# Nanobody mutations at the surface of a glyoxalase-family protein

The target is a glyoxalase/bleomycin resistance protein/dioxygenase from Pseudomonadota. Its site combines helical surface with neighboring loops, mixing hydrophobic and charged side chains. The binder is a nanobody with variable loops CDR1, CDR2 and CDR3. Every structure here is modeled, so every effect on binding is a prediction.

Target sequence: MAVQLNHTIVWSSDQTMSARFLAEILGRPAPTRFGHFDVVELDNGVSLDFADAKGSIHPQHYAFLISDADFDAVLSRIRERGLEYWADPMRHRPGEINHNNGGRGVYFPDPDGHFLEVITRPYGSSAAEPVASG

Starting nanobody: EVQLVESGGGLVQPGGSLRLSCTASGMIFRLNKMGWYRQAPGNQRELAATITSKDSTNYADSVKGRFTISRDKNTVYLQMNSLKPEDTAVYYCHLFRLTRSERFRAYWGQGTQVTVSS

Here is the predicted structure of the unmutated complex.
């Protein structure tokens, strides 16, 4: 059996807000409650378990692989909601997307400053090697 | 339409204090987060302090222990004590809220200058 990430905690100042925000932007089903967590499930079986932090929230980076069609929908939702976004993680290219790895990508913050990214091709993809559909 | 009305900036000596306020006028109180982000010249805008509608607070490490955020419904206050020259920045009021249409929306104020110099 290969090693697979199953779930991770996302610390938030309001777990309901943060989970609903992510689900809304990614087009995922509404979060579900599991124990003390609000949970956003991804299509690859990984879940993000949102929990209220008791102290400072240290920003983390989360990248999501999505289809080209989903990229258009996500970007539209980001723009419609007045969110800042950047082509790059250093925030030098505001209001732009990138075409890294032969696809598209964009960075934007969650409500607590976690730096989110959606990409259409995996990190390290080459233009000479097509991505499998599905 | 929601408008953010900011006040309280200015020039202050190192070690001094300032109090910022921001009111989200026209907002019906719903799930939200308010506070300040700050931007020094040549730098990126960064979180300084925020407070949610559940009164949960979040502070940048660089201001923790010196800044205190509080709220009274749609108005938030940032008490800034023991100010240092590195706190010099434009402070932008920020609102992130759930709208009546059940969609999240972000709003920014026009910014207020805080200058800490001798």
């Amino acid at each position: 059996m290969a090693v697979q990430l199953n779930h991770t905690i996302v610390w938030s100042s309001d777990q309901t807000m943060s989970a609903r925000f992510l689900a809304e932007i990614l087009g995922r089903p509404a979060p579900t409650r599991f124990g003390h967590f609000d949970v956003v499930e991804l299509d690859n079986g990984v879940s993000l378990d949102f929990a209220d932090a008791k102290g400072s929230i240290h920003p983390q980076h989360y990248a999501f692989l999505i289809s080209d069609a989903d990229f258009d929908a996500v970007l539209s939702r980001i723009r419609e909601r007045g969110l800042e976004y950047w082509a790059d993680p250093m925030r030098h290219r505001p209001g732009e997307i990138n075409h890294n790895n032969g696809g598209r990508g964009v960075y934007f913050p969650d409500p607590d400053g976690h730096f989110l990214e959606v990409i259409t091709r995996p990190y390290g993809s080459s233009a000479a090697e097509p991505v499998a559909s599905g | 339409e929601v408008q953010l009305v900011e006040s309280g900036g200015g020039l202050v000596q190192p070690g001094g204090s300032l109090r910022l306020s921001c009111t989200a006028s026209g907002m019906i109180f719903r799930l939200n987060k308010m506070g300040w982000y700050r931007q020094a010249p040549g730098n990126q805008r960064e979180l300084a302090a925020t407070i949610t509608s559940k009164d949960s607070t979040n502070y940048a490490d660089s201001v923790k222990g010196r800044f205190t955020i509080s709220r009274d419904k749609n108005t938030v206050y940032l008490q800034m004590n023991s100010l240092k020259p590195e706190d010099t920045a434009v402070y932008y009021c920020h609102l992130f809220r759930l709208t009546r249409s059940e969609r999240f929306r972000a709003y920014w104020g026009q910014g207020t200058q805080v200058t800490v110099s001798s």

Numbering runs sequentially along each chain, without an antibody scheme. All mutations are in the binder, and each variant is compared with the working design, the best one so far.

## Contacts around target M17 and the adjoining loop

The first variant, L to I at position 31 with N to Y at position 58, is much less likely to bind, by the model. Originally, L31 in CDR1 rests on target M17 and N58 in CDR2 on target I57. The variant has no reliable pose, so neither the shifted branch of isoleucine nor the bulk of tyrosine can be singled out.

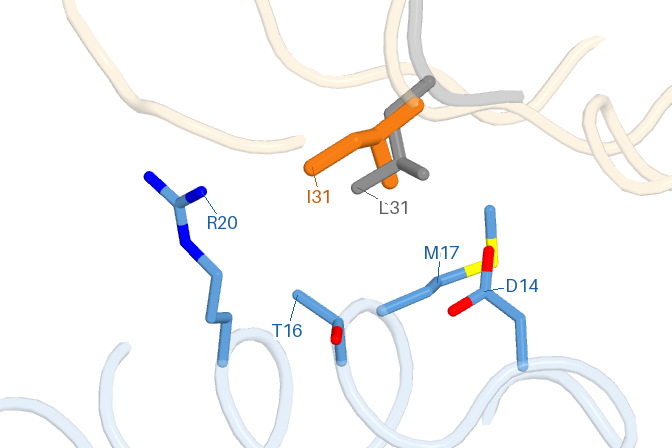
L to I at position 31 near target D14, T16, M17 and R20, with the old side chain gray, the new one orange and the target's residues blue. Here and below, any dashes link polar atoms that lie close in one sampled model; a bond that most other predictions lack is treated as absent in the text.

Changing F to Y at position 96, in CDR3, sharply lowers the modeled chance of binding. F96 lies against a hydrophobic patch of target M17, F21, L83 and P111, whereas the tyrosine variant cannot be placed with confidence. The patch may have neither room nor a polar partner for the added hydroxyl.

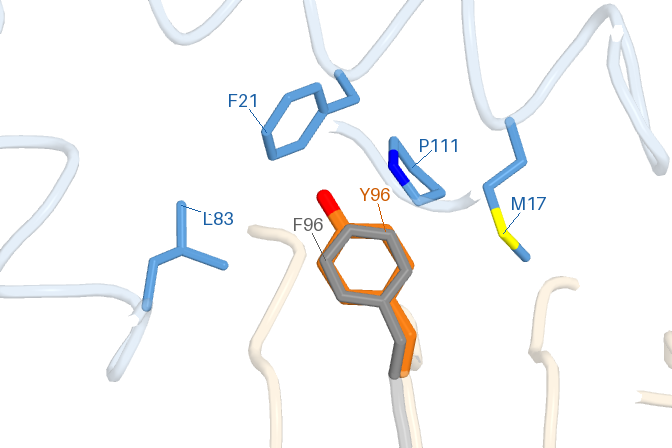
F to Y at position 96, with target M17, F21, L83 and P111.

With S to D at position 56, predicted binding is again far less likely. This CDR2 serine touches target S13 and hydrogen-bonds to its backbone; with aspartate, no dependable arrangement emerges. A carboxylate cannot donate a hydrogen bond as serine can, and nearby target D14 may repel it.

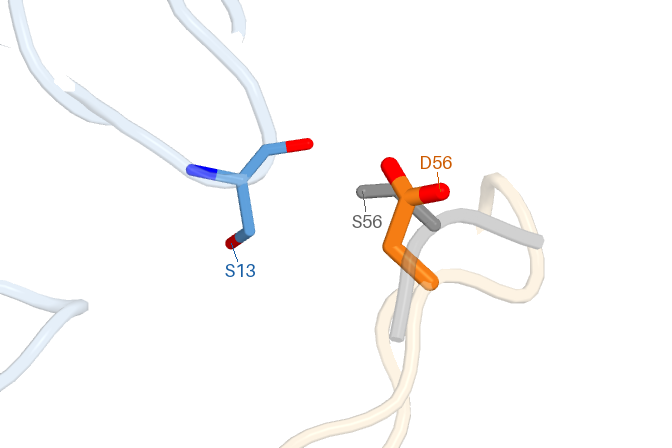
S to D at position 56, beside target S13.

The model rates T to N at position 52 with E to Y at position 102 much less likely to bind. T52 in CDR2 contacts target S13 and D14, and E102 in CDR3 forms a salt bridge with target R20. Tyrosine cannot supply that charge, but the variant's pose is uncertain and either mutation could be responsible.

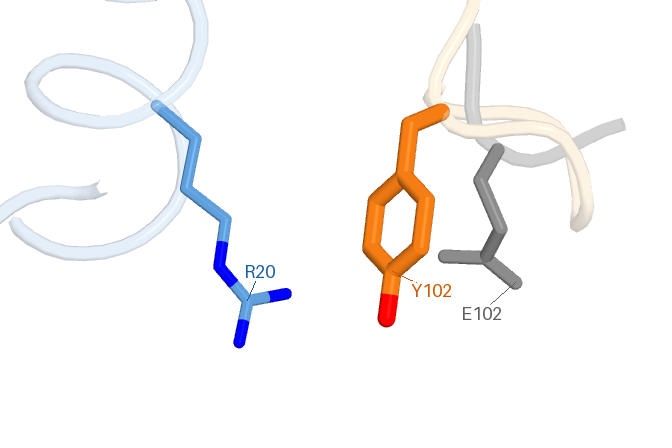
E to Y at position 102, beside target R20.

F to L at position 96 makes binding more likely in the model. Leucine keeps the contacts with target M17, F21 and P111 and gives up L83. Elsewhere, binder L31 gains contact with target T16, while binder R45 loses its backbone hydrogen bond to target R91. Together with the tyrosine result, this suggests that the patch suits a smaller, flexible hydrophobic group better than a ring. L96 enters the working design.

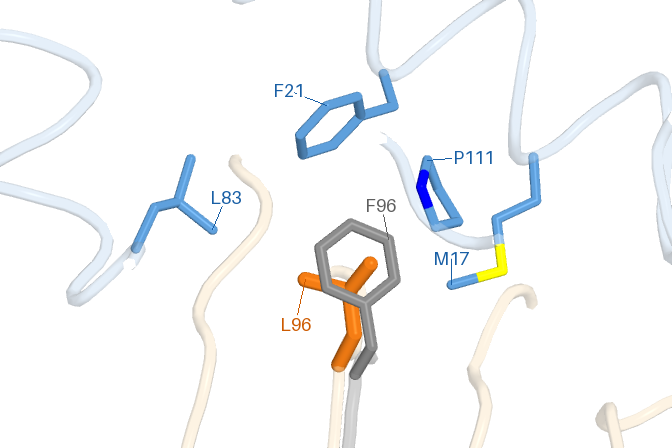
F to L at position 96, with target M17, F21, L83 and P111.

A variant pairing L to I at position 31 with A to S at position 106 is predicted to be far less likely to bind. L31 lies on target T16 and M17, but isoleucine makes no lasting contact. In CDR3, serine preserves alanine's backbone-to-backbone hydrogen bond with target R81. The lost packing points toward position 31, though the serine may also contribute.

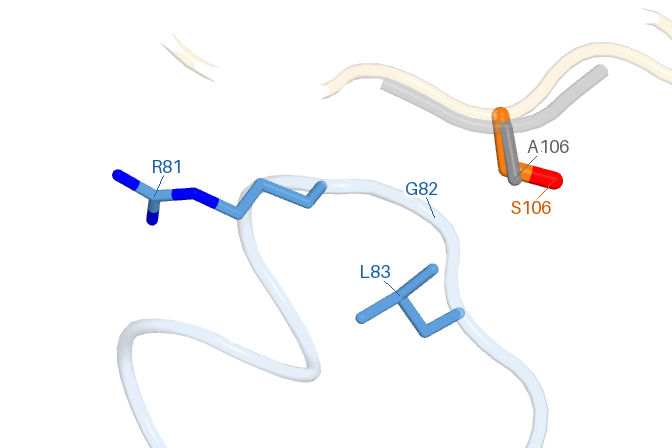
A to S at position 106, near target R81, G82 and L83.

## The flanking loops and charged rim

N to R at position 58 plus R to K at position 105 raises the computed likelihood of binding. N58 only grazes target I57 and D112, whereas the longer arginine hydrogen-bonds to the backbone of D112. In CDR3, lysine rests on target R81 just as arginine does. The new hydrogen bond is a plausible cause, although the mutations are not tested separately. Both are carried forward.

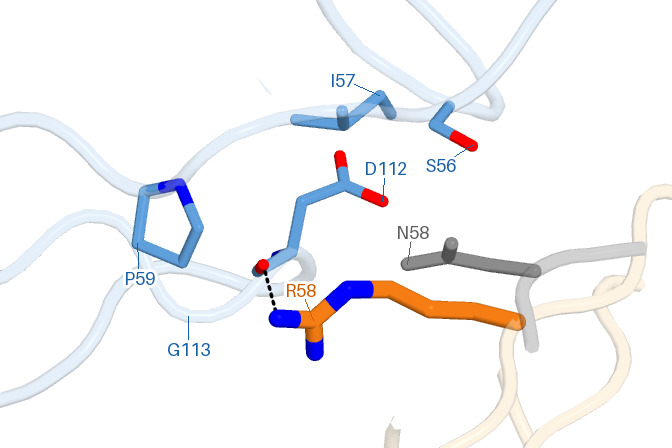
N to R at position 58, near target S56, I57, P59, D112 and G113.

By the model, binding becomes much less likely with R to Y at position 30 and N to L at position 32, both in CDR1. Tyrosine replaces a positive charge close to target R20, hydrogen-bonds to target D14 and touches M17. Leucine packs against target M17 and P111, where asparagine only brushes M17. However, binder L31 loses target T16 and R20, and binder Q44 exchanges a hydrogen bond to the backbone of target M90 for contact with P94. The new contacts may come at the cost of displacing L31, but they do not clearly explain the drop.

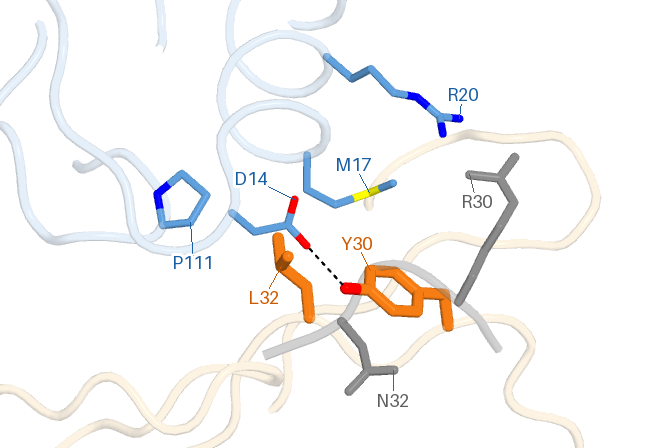
R to Y at position 30 and N to L at position 32, with target D14, M17, R20 and P111.

L to D at position 31 combined with S to F at position 53 also leaves modeled binding far less likely. In the working design, L31 contacts target T16 and R20, and S53 in CDR2 scarcely reaches target D14. The variant finds no convincing pose. Aspartate removes nonpolar packing and phenylalanine adds bulk beside an acid, so either could be at fault.

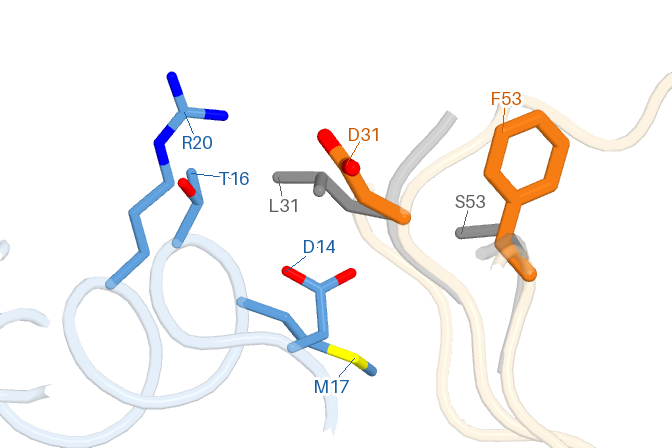
L to D at position 31 and S to F at position 53, with target D14, T16, M17 and R20.

The variant with R to G at position 30 and K to R at position 105 is more likely to bind, according to the model. Glycine has no steady target contact, but it removes the like charge near target R20. The restored R105 packs against target R81, as lysine does. Binder R58 gains contact with target I57, while binder L31 and F104 lose packing with target R20 and E24, respectively. Relief of repulsion may help, although the earlier tyrosine variant shows that removing this charge does not guarantee a gain. The working design takes both mutations.

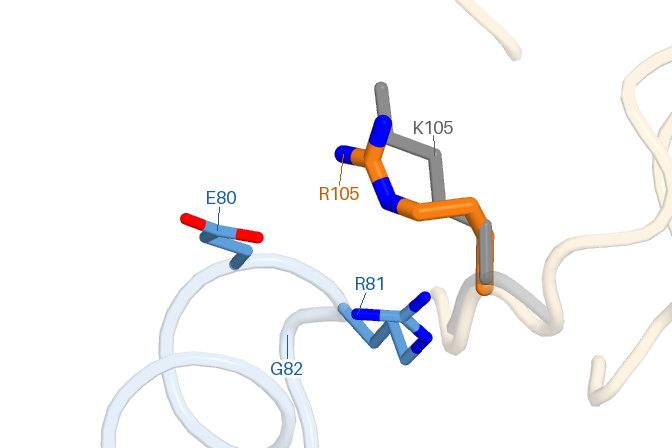
K to R at position 105, near target E80, R81 and G82.

## CDR3 and the target helices

F to W at position 104 greatly reduces the predicted likelihood of binding. F104 lies across target M17, R20 and F21. Tryptophan keeps M17, F21 and the backbone hydrogen bond to target E24, but trades packing on R20 for packing on E24. Binder R103 gains a salt bridge with target E80, while binder T52 loses target S13. The larger ring may shift how the nanobody sits.

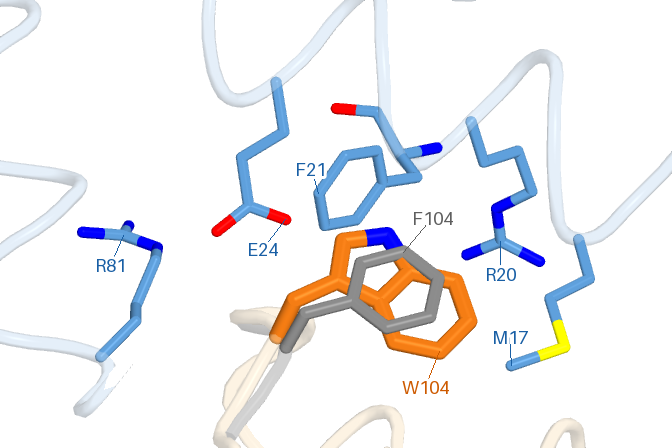
F to W at position 104, with target M17, R20, F21, E24 and R81.

K to R at position 33 together with L to E at position 98 is less likely to bind, by the model. In CDR1, arginine retains lysine's packing on target M17 and P111 and its hydrogen bond to the P111 backbone, adding a salt bridge with target D112. L98 makes only glancing contact with target R20 and E24, whereas glutamate pairs with R20. Binder E102 loses its own bridge to R20, so the acids may compete for one partner. The contacts otherwise leave the decline unexplained.

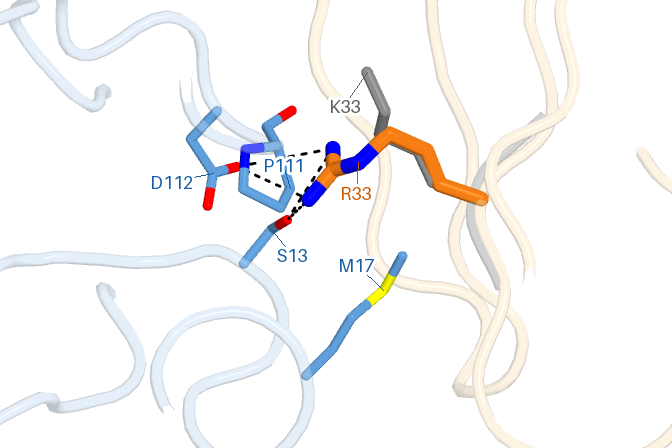
K to R at position 33, with target S13, M17, P111 and D112.

Predicted binding is far less likely after F to E at position 104 and A to E at position 106. F104 covers the helix bearing target M17 and F21, and A106 bonds to target R81 through its backbone. The variant yields no trustworthy pose. Charge on this hydrophobic surface is probably costly, though the two effects cannot be separated.

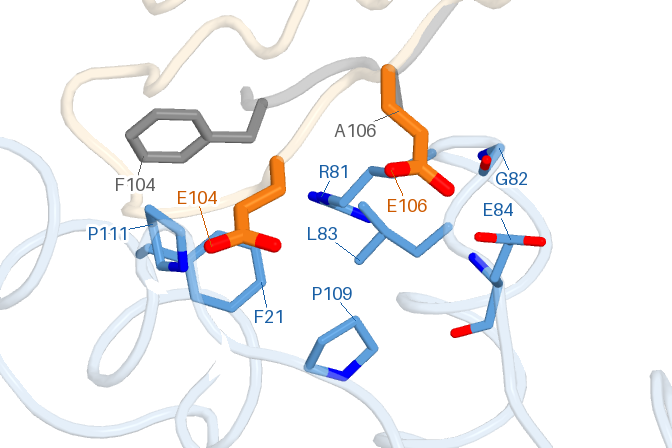
F to E at position 104 and A to E at position 106, laid onto the working design's pose near target F21, R81, L83, E84 and P111.

The model finds L to Y at position 31 with L to D at position 98 much less likely to bind. L31 sits on target T16 and M17, and L98 lightly touches target R20 and E24; the variant's placement is unresolved. Tyrosine may be too large, or aspartate may be repelled by target E24.

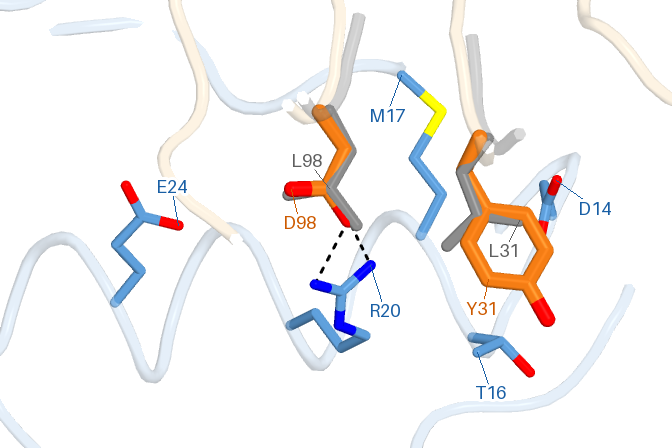
L to Y at position 31 and L to D at position 98, with target D14, T16, M17, R20 and E24.

L to F at position 96 with L to I at position 98 brings a large fall in the computed chance of binding. Phenylalanine regains target L83 alongside M17, F21 and P111, isoleucine only skims target R20, and binder R103 gains a salt bridge with target E80. These contacts do not explain the fall. It agrees with the earlier preference for leucine at position 96, but I98 may share the blame.

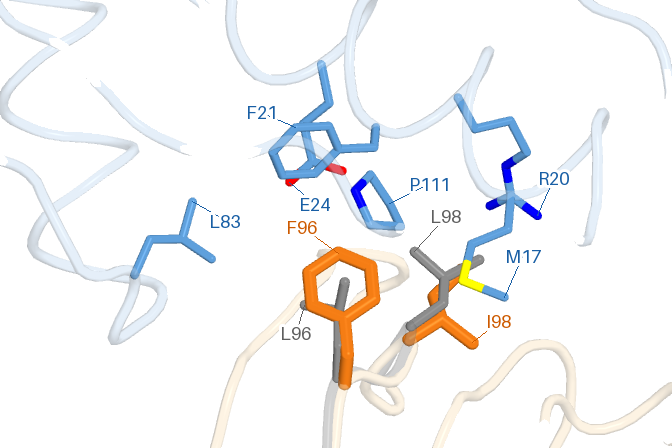
L to F at position 96 and L to I at position 98, with target M17, R20, F21, E24, L83 and P111.

## The resulting interface

The best design carries R to G at position 30, N to R at position 58 and F to L at position 96. By the model, it is far more likely to bind than the starting nanobody, and its interface is confidently predicted.

Final nanobody: EVQLVESGGGLVQPGGSLRLSCTASGMIFGLNKMGWYRQAPGNQRELAATITSKDSTRYADSVKGRFTISRDKNTVYLQMNSLKPEDTAVYYCHLLRLTRSERFRAYWGQGTQVTVSS

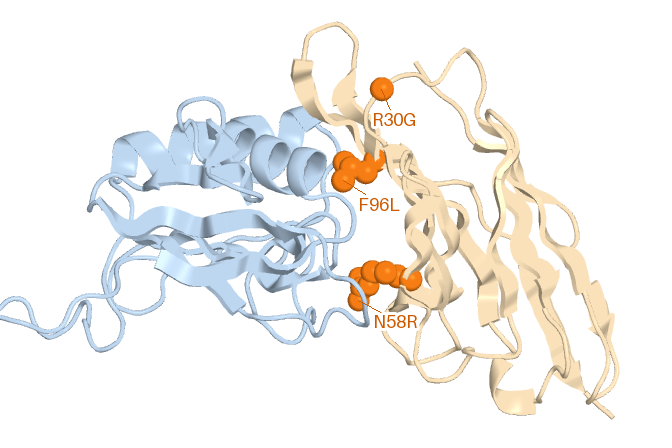
The whole final complex, with the target pale blue, the binder pale orange and side chains that differ from the start as orange spheres.

The predictions favor closely sized hydrophobic side chains around target M17, F21 and P111: leucine at binder position 96, phenylalanine at 104 and probably leucine at 31, which is only ever mutated alongside another position.

Around this center, the favored design matches polar groups to the target. Binder K33 hydrogen-bonds to the backbone of target P111, and binder R58 to those of target I57 and D112. Binder K54 pairs with target D14 and D52, and binder E102 with target R20. Small binder residues T52 and S56 lie against target S13, the backbone of binder A106 holds target R81, and glycine at position 30 keeps positive charge away from target R20.

The predictions argue against aromatic rings at position 96, tryptophan at 104 and aspartate at 56, and less directly against acids at 31, 98, 104 and 106. Added contacts or salt bridges alone are a poor guide, since several variants gain them yet are modeled as less likely to bind.